Side-chain swaps in an antibody Fv designed against a phage gp6-like connector protein

The starting design was an antibody Fv modelled against the phage gp6-like head-tail connector protein from Spartinivicinus. All structures and outcomes described here were computed predictions, and none was tested by experiment. Residues are numbered sequentially along each chain.

Target sequence: MLELNLVKKHLNIDEEITEDDAYVQVLIEAAIANFESTTQRPLVQDNPTDIAVVITREIEIGLLMLIGHWYNNRESVVIGGVVSELPLSTQTIWNKYRFKSL

Starting design: VH: QVQLVQSGAEVKKPGASVKVSCKAFGYNFLLYSIHWVRQAPGQGLEWVGWILPIAGITNYAQKFQGRVTMTRDTSISTAYMELSRLRSDDTAVYYCARSLWPGPTIGIWGQGTMVTVSS VL: DIQMTQSPSSVSASVGDRVTIACRASESIGFRVNWYQQRPGKAPQLLIYALSVLHSGVPSRFSGSGSGTDFTLTINSLQPEDFATYYCQQYKNNLYTFGGGTKLEIK

Modelled complex:
């Protein structure tokens, strides 16, 4: 899964600056939950199944874009909660992994 | 190498409180949720709640709202669960368990702490 | 809270048998089910997560399946070390509920 220090690099936060680490960690977990809620598919590190999706570079980018959006707007997010409208780039990526609806 | 070591067995009277500790080894304590799960003798597993150590945020099962408090001391990598107003049906083994990754899956379990509530 | 109803409560089987254990959620939980194995006197251990993903080191004779509200753990070619109690567990909305457990006894 997405590492805290990788996300901090994306957010342009030096590794030794820890003031926002708690907030960023919550954003990481909320972003993963958002993928799973939106696609109805579990996101896994390895061992894909007919429903489980292995985290790819593309999905990583979608997560980073979503976290960056929340971080820059200082949004209050809840792990597993309903969130505001997704960034267009994240929405485009998630849509590739959704099962077609009825 | 990843290990959770819990405090020893406790015997309490009804109406008292108990505080069980869970010390973490071999990983970054801050980044993984700690769950508490109990098991009464001869019974199944019952989830009590979780804490995310870096943020101190908690989520409790509805049954335990108002009686349970989960805390941590980040300086000693230790999580705590306190259960108040004990009753005889709180007699159980209490497990702490770490998430497998930062996420919702309970993966790594402590050895359990027996809490006995008797008059 | 979401209830998880597990059946049967116990099962007796021989080495080499195929065993299935069912779990039903009180509402749709999608893929959000895990399975745990607990040997007598031991802490539980993760077996399967996210419906069907085997945890590291779990033998391929174990599999998970289902959807929505109905879930199954299958053990193909039962081995002596599989004698244990098995629990399903849901994790929708960061709330967690275990099934009542299924005790597997080997004849």
């Amino acid at each position: 899964m997405l590492e805290l220090n990788l996300v901090k690099k994306h957010l342009n936060i030096d590794e030794e600056i820890t003031e926002d680490d708690a907030y960023v960690q919550v954003l990481i977990e909320a972003a993963i939950a958002n993928f799973e809620s939106t696609t109805q598919r579990p996101l896994v590190q390895d061992n894909p199944t007919d429903i489980a999706v292995v985290i790819t570079r593309e999905i990583e980018i979608g997560l980073l874009m979503l976290i960056g959006h929340w971080y820059n707007n200082r949004e209050s997010v809840v792990i597993g909660g309903v969130v505001s409208e997704l960034p267009l780039s994240t929405q485009t990526i998630w849509n590739k992994y959704r099962f077609k609806s009825l | 190498q990843v290990q959770l070591v819990q405090s020893g067995a406790e015997v309490k009277k009804p109406g008292a409180s108990v505080k069980v500790s869970c010390k973490a080894f071999g990983y970054n304590f801050l980044l993984y949720s700690i769950h508490w799960v109990r098991q009464a003798p001869g019974q199944g597993l019952e989830w009590v709640g979780w804490i995310l150590p870096i943020a101190g945020i908690t989520n409790y099962a509805q049954k335990f709202q108002g009686r349970v408090t989960m805390t941590r001391d980040t300086s000693i990598s230790t999580a705590y669960m306190e259960l108040s107003r004990l009753r005889s049906d709180d007699t159980a083994v209490y497990y702490c368990a770490r998430s497998l990754w930062p996420g919702p899956t309970i993966g790594i379990w402590g050895q359990g702490t027996m809490v006995t509530v008797s008059s | 809270d979401i209830q998880m109803t597990q059946s049967p409560s116990s099962v007796s089987a021989s080495v080499g048998d195929r065993v299935t254990i069912a779990c039903r959620a009180s509402e749709s939980i999608g893929f959000r089910v895990n399975w745990y194995q607990q040997r007598p006197g031991k802490a539980p251990q993760l077996l399967i997560y996210a419906l069907s993903v085997l945890h590291s080191g779990v033998p391929s004779r174990f599999s998970g399946s289902g959807s929505g509200t109905d879930f199954t753990l299958t053990i193909n070619s039962l081995q002596p070390e599989d004698f244990a109690t098995y629990y399903c567990q849901q994790y929708k909305n960061n709330l967690y509920t275990f099934g009542g457990g299924t005790k597997l006894e080997i004849k």

The heavy chain lay along a target helix, with heavy I54 against D21, A22 and Q25, heavy L31 against Q25 and heavy P102 against E29. Light F31 nestled among target E36, Q40, R41, P42 and I51, while light A50 and L51 met target P42 and I51, respectively. Hydrogen bonds joined light S52 to target T49 and light N94 to the backbone of target I79. Each design was compared with the parent sequence, meaning the best one found up to that point.

The first design carried heavy G103F and was predicted to be a much poorer binder than the parent sequence. This CDR-H3 glycine had only grazed target E29, and with phenylalanine the Fv could not be placed reliably. The loop may have been unable to accommodate a ring in this setting.

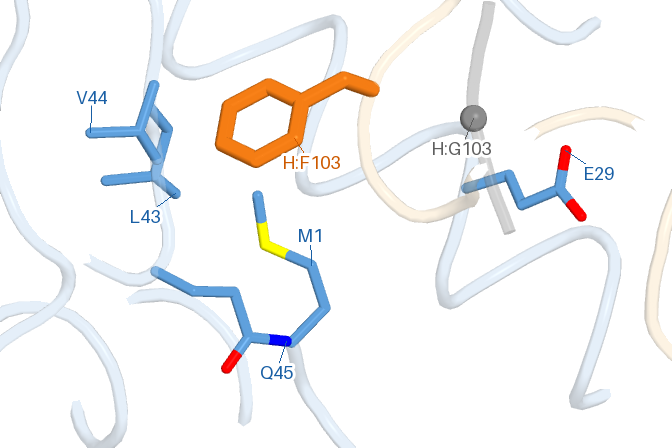
Heavy G103F laid onto the earlier pose, with the old residue gray, the new one orange and target M1, E29, L43, V44 and Q45 blue. These views use one predicted model apiece and draw its polar contacts as dashes; a bond that most other predictions lack is treated as absent in the text.

With light V53T included, the binder was expected to underperform the parent sequence. The CDR-L2 valine had lightly brushed target V44, D46, N47, T49 and A52, and the variant had no dependable pose. Threonine is similar in size, so its added polarity may have been the difficulty.

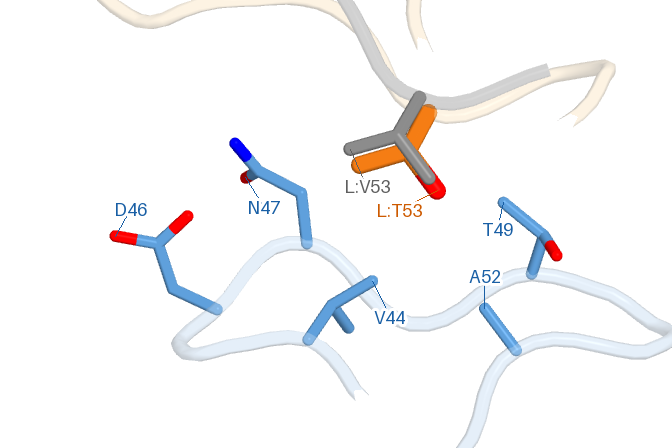
Light V53T with target V44, D46, N47, T49 and A52.

Checked computationally, light F31H looked like a large downgrade. The CDR-L1 phenylalanine had covered the patch around target R41 and P42, whereas histidine left the binding mode uncertain. A smaller, more polar ring probably suited the proline and neighboring side-chain stems less well.

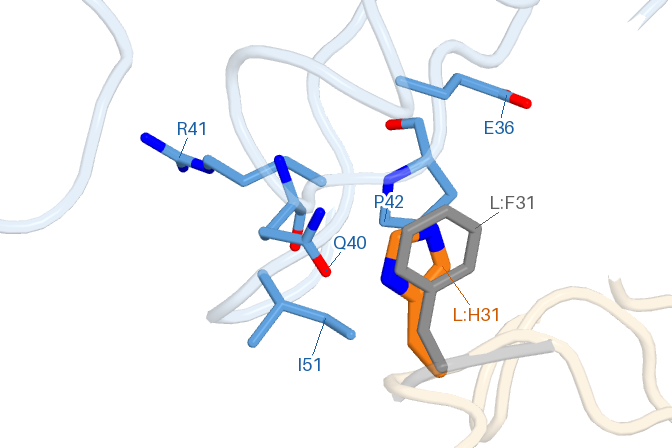
Light F31H laid onto the earlier pose, with target E36, Q40, R41, P42 and I51.

Adding heavy S33K was predicted to tighten binding. The CDR-H1 serine had made no steady contact, but the longer, positively charged lysine formed a salt bridge with target E29. Heavy W101 also settled against target L43, and light Y49 against target V44. These gains apparently outweighed the loss of the heavy L31, heavy P102 and light N94 contacts, and the swap was carried forward.

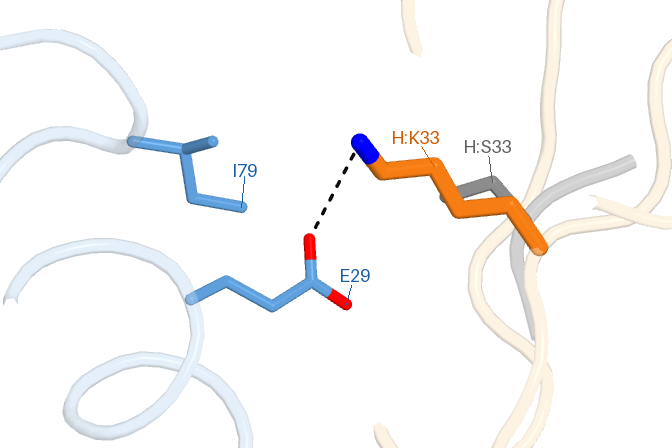
Heavy S33K with target E29 and I79.

Heavy G103F, repeated on this new parent sequence, was computed to be far worse. The glycine again only skimmed target E29, and the variant again lacked a trustworthy pose. Lysine at heavy 33 had evidently not made the ring acceptable.

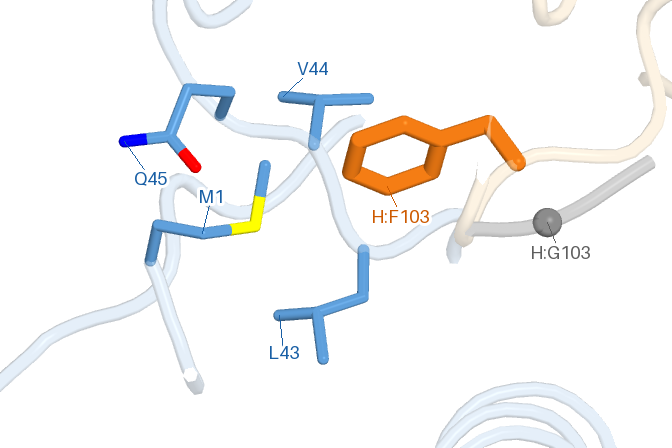
Heavy G103F with target M1, L43, V44 and Q45.

Introduced into CDR-L2, light S52L compromised the predicted affinity. The serine by now made only glancing contact with target T49, whereas leucine rested on both T49 and I51 of the target. The added packing did not explain the decline, although losing a hydroxyl able to hydrogen-bond may have mattered.

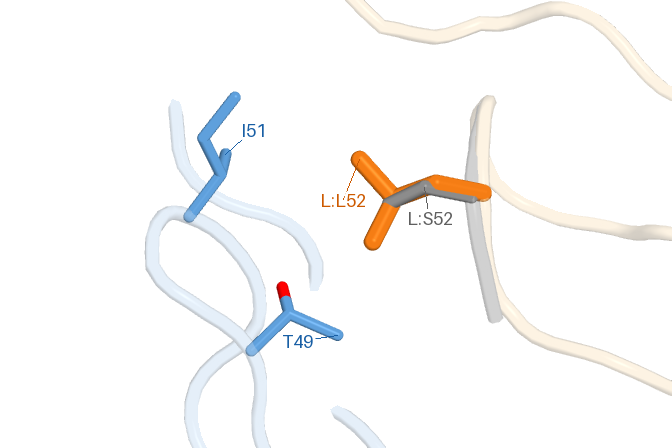
Light S52L with target T49 and I51.

Against the parent sequence, heavy P104R was predicted to give a better binder. The CDR-H3 proline had no lasting contact, while arginine made a salt bridge with target E36 and a hydrogen bond to the backbone of target L43. Its long reach and several hydrogen-bond donors probably let it serve both partners. Heavy W101 exchanged target L43 for I55, and heavy P102 gained target I32. The swap was retained alongside heavy S33K.

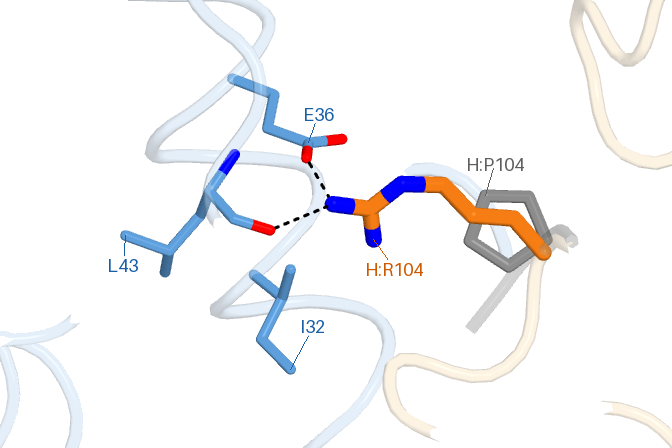
Heavy P104R with target I32, E36 and L43.

A design containing heavy S99T was expected to fall short of the parent sequence. Neither residue engaged the target steadily, but heavy W101 lost target I32 and I55, and heavy P102 lost target I32. The extra methyl group at the base of CDR-H3 may have shifted the loop.

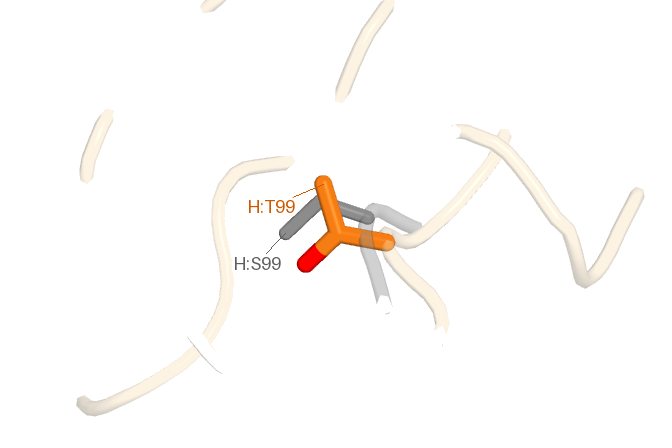
Heavy S99T, with no target residue near enough to be drawn.

In the modelling, heavy I54L looked like a downgrade. The CDR-H2 leucine kept target D21 and Q25 but gave up A22, which heavy A55 picked up. Since the two side chains are isomers, isoleucine's branching presumably fitted this helix better.

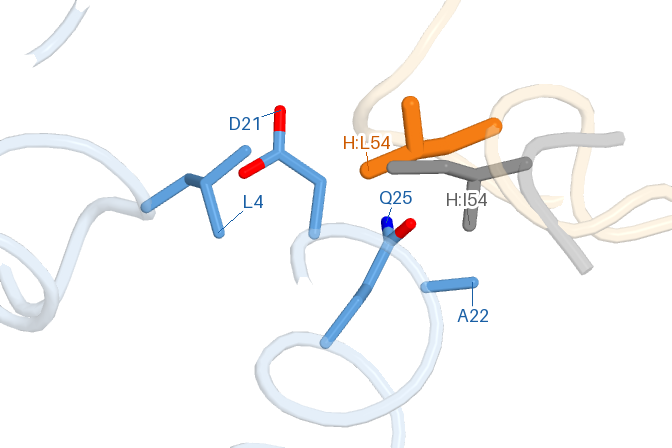
Heavy I54L with target L4, D21, A22 and Q25.

Adding heavy A55R + light F31M + light L51S was predicted to weaken binding greatly. Heavy A55 had sat at the edge of target A22, while light F31 and L51 had covered the surface around target P42 and I51. No reliable complex emerged. Reduced hydrophobic cover was a plausible cause, but the swaps could not be judged separately.

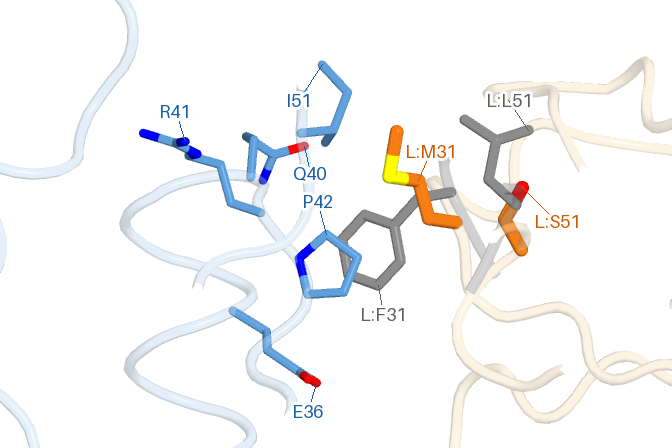
Light F31M + light L51S with target E36, Q40, R41, P42 and I51.

Heavy W101N + light F31I + light N94S was computed to be far worse than the parent sequence. Heavy W101 had lain against target I32, Q45 and I55, light F31 had held its usual patch, and light N94 had just reached target I79 and G80. The variant's placement was uncertain, perhaps because two aromatic contacts were removed at once.

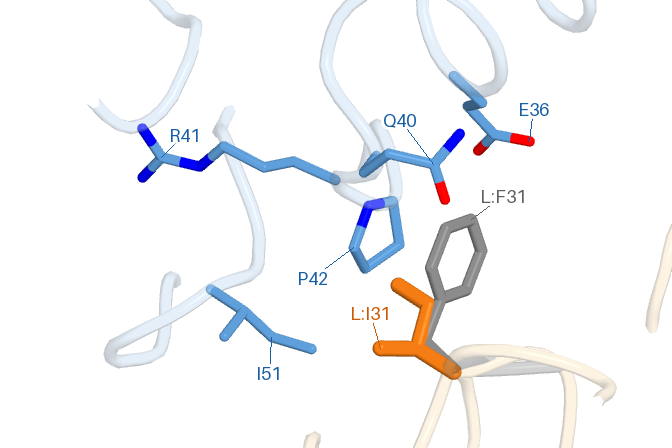
Light F31I laid onto the earlier pose, with target E36, Q40, R41, P42 and I51.

Introduced into the framework, light Y49N left the predicted affinity about the same. Tyrosine had brushed target V44 and D46, and asparagine brushed only V44, while light F31 gained target I51 and light V53 gained target V44. The tyrosine ring seemed dispensable, but the swap was not adopted.

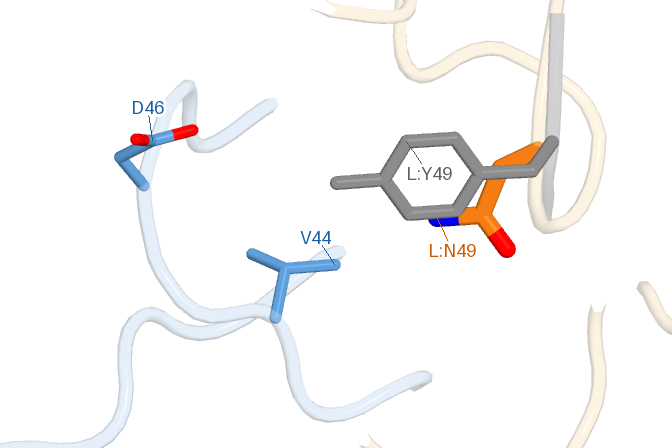
Light Y49N with target V44 and D46.

Relative to the parent sequence, heavy K33R + heavy I54G + light N94H was predicted to yield a poorer binder. Arginine preserved the salt bridge with target E29, but glycine kept only a faint touch on target A22, and histidine found no steady partner. Heavy L31 regained target Q25, and heavy W101 lost target I55. Removal of the isoleucine was a likely cost, though it was not isolated.

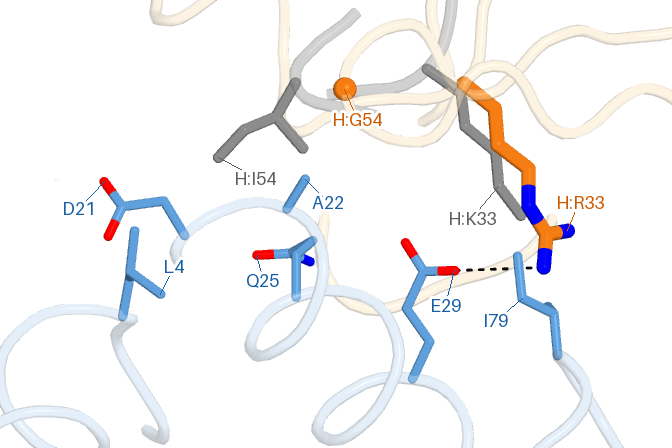
Heavy I54G + heavy K33R with target residues including D21, A22, Q25 and E29.

With heavy I54F + heavy I57M + heavy R104F, the binder was expected to trail the parent sequence by a wide margin. Heavy I54 had fitted the target helix, heavy I57 had leaned on target I79, and heavy R104 had bonded to target E36 and L43. The variant had no convincing pose. Phenylalanine cannot make the arginine's polar bonds, but either CDR-H2 swap might also have contributed.

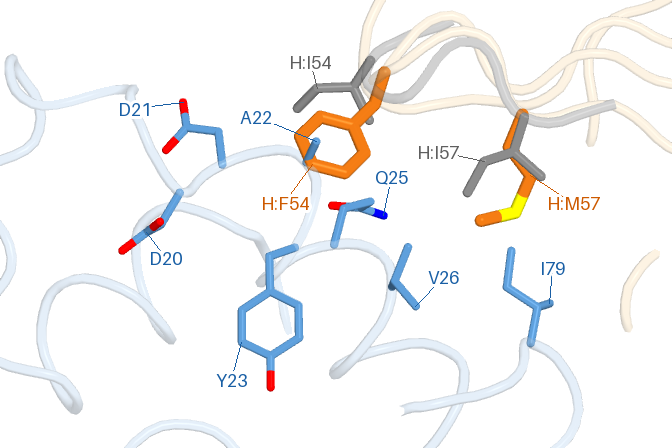
Heavy I54F + heavy I57M laid onto the earlier pose, with target residues including D21, A22, Q25 and I79.

Evaluated in silico, heavy A55L appeared to be a large step down. Alanine had scarcely met target A22, whereas leucine pressed against target V26. Heavy L31 gained target Q25 and light F31 gained target I51, but heavy W101 lost target I55. These contacts did not account for so large a decline.

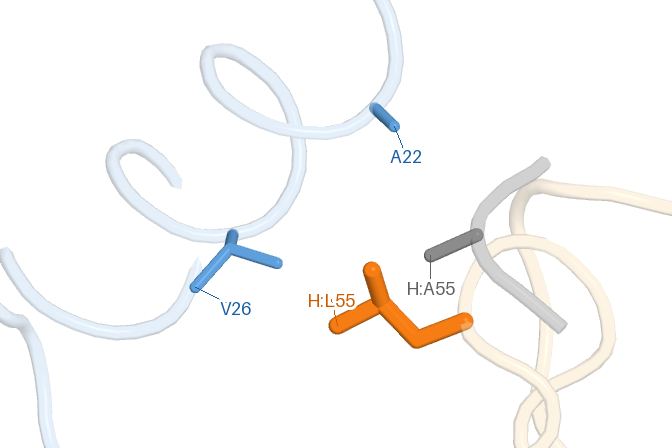
Heavy A55L with target A22 and V26.

Adding heavy K33R + heavy G103F + light Y49Q was predicted to make binding tighter. Arginine maintained the salt bridge with target E29, and phenylalanine lay against target E29 and I32, where glycine had made no steady contact. Glutamine gave up the tyrosine's marginal contacts, while heavy W101 gained target L43 and light V53 gained target V44. Heavy R104, absent from both earlier phenylalanine designs, may have let the loop accept the ring, although the accompanying swaps could also have done so. None could be credited alone, and all three were kept.

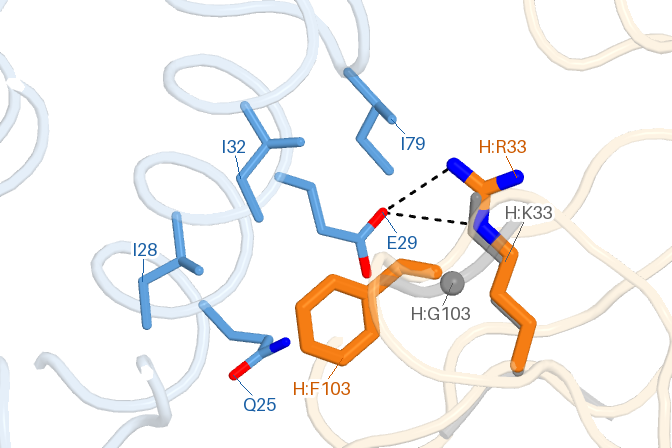
Heavy G103F + heavy K33R with target Q25, I28, E29, I32 and I79.

This design was the best overall, differing from the start by heavy S33R + heavy G103F + heavy P104R + light Y49Q. It was predicted to bind far better than the starting design, and its interface was modelled with confidence.

Final design: VH: QVQLVQSGAEVKKPGASVKVSCKAFGYNFLLYRIHWVRQAPGQGLEWVGWILPIAGITNYAQKFQGRVTMTRDTSISTAYMELSRLRSDDTAVYYCARSLWPFRTIGIWGQGTMVTVSS VL: DIQMTQSPSSVSASVGDRVTIACRASESIGFRVNWYQQRPGKAPQLLIQALSVLHSGVPSRFSGSGSGTDFTLTINSLQPEDFATYYCQQYKNNLYTFGGGTKLEIK

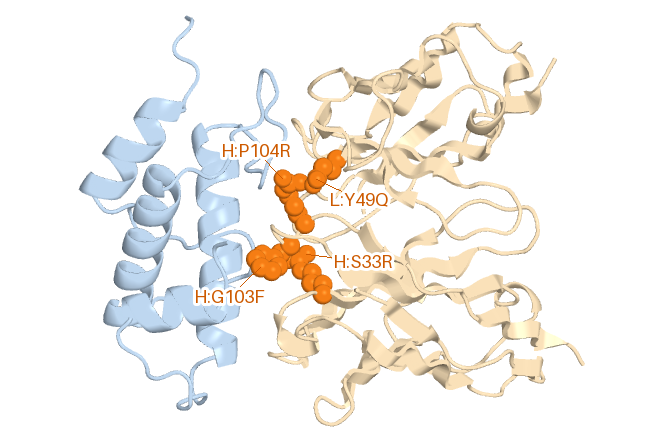
The whole final complex, with the target pale blue, the binder pale orange and side chains that differ from the start as orange spheres.

The predictions favored long, positively charged side chains facing two target glutamates: lysine or arginine at heavy 33 for E29, and arginine at heavy 104 for E36 and the L43 backbone. Around these they favored well-fitted hydrophobic residues, with heavy I54 on target D21, A22 and Q25, light F31 on the patch around target P42, and light V53 on target V44. Heavy W101 lay against target I32, L43, I55 and their neighbors, although it was never swapped alone. Phenylalanine at heavy 103 was accepted only in the final combination, and light 49 did not need a ring.

The predictions disfavored replacing light F31 or heavy I54, enlarging heavy A55, heavy S99 or light S52, and placing threonine at light 53. Extra packing alone did not ensure better predicted binding.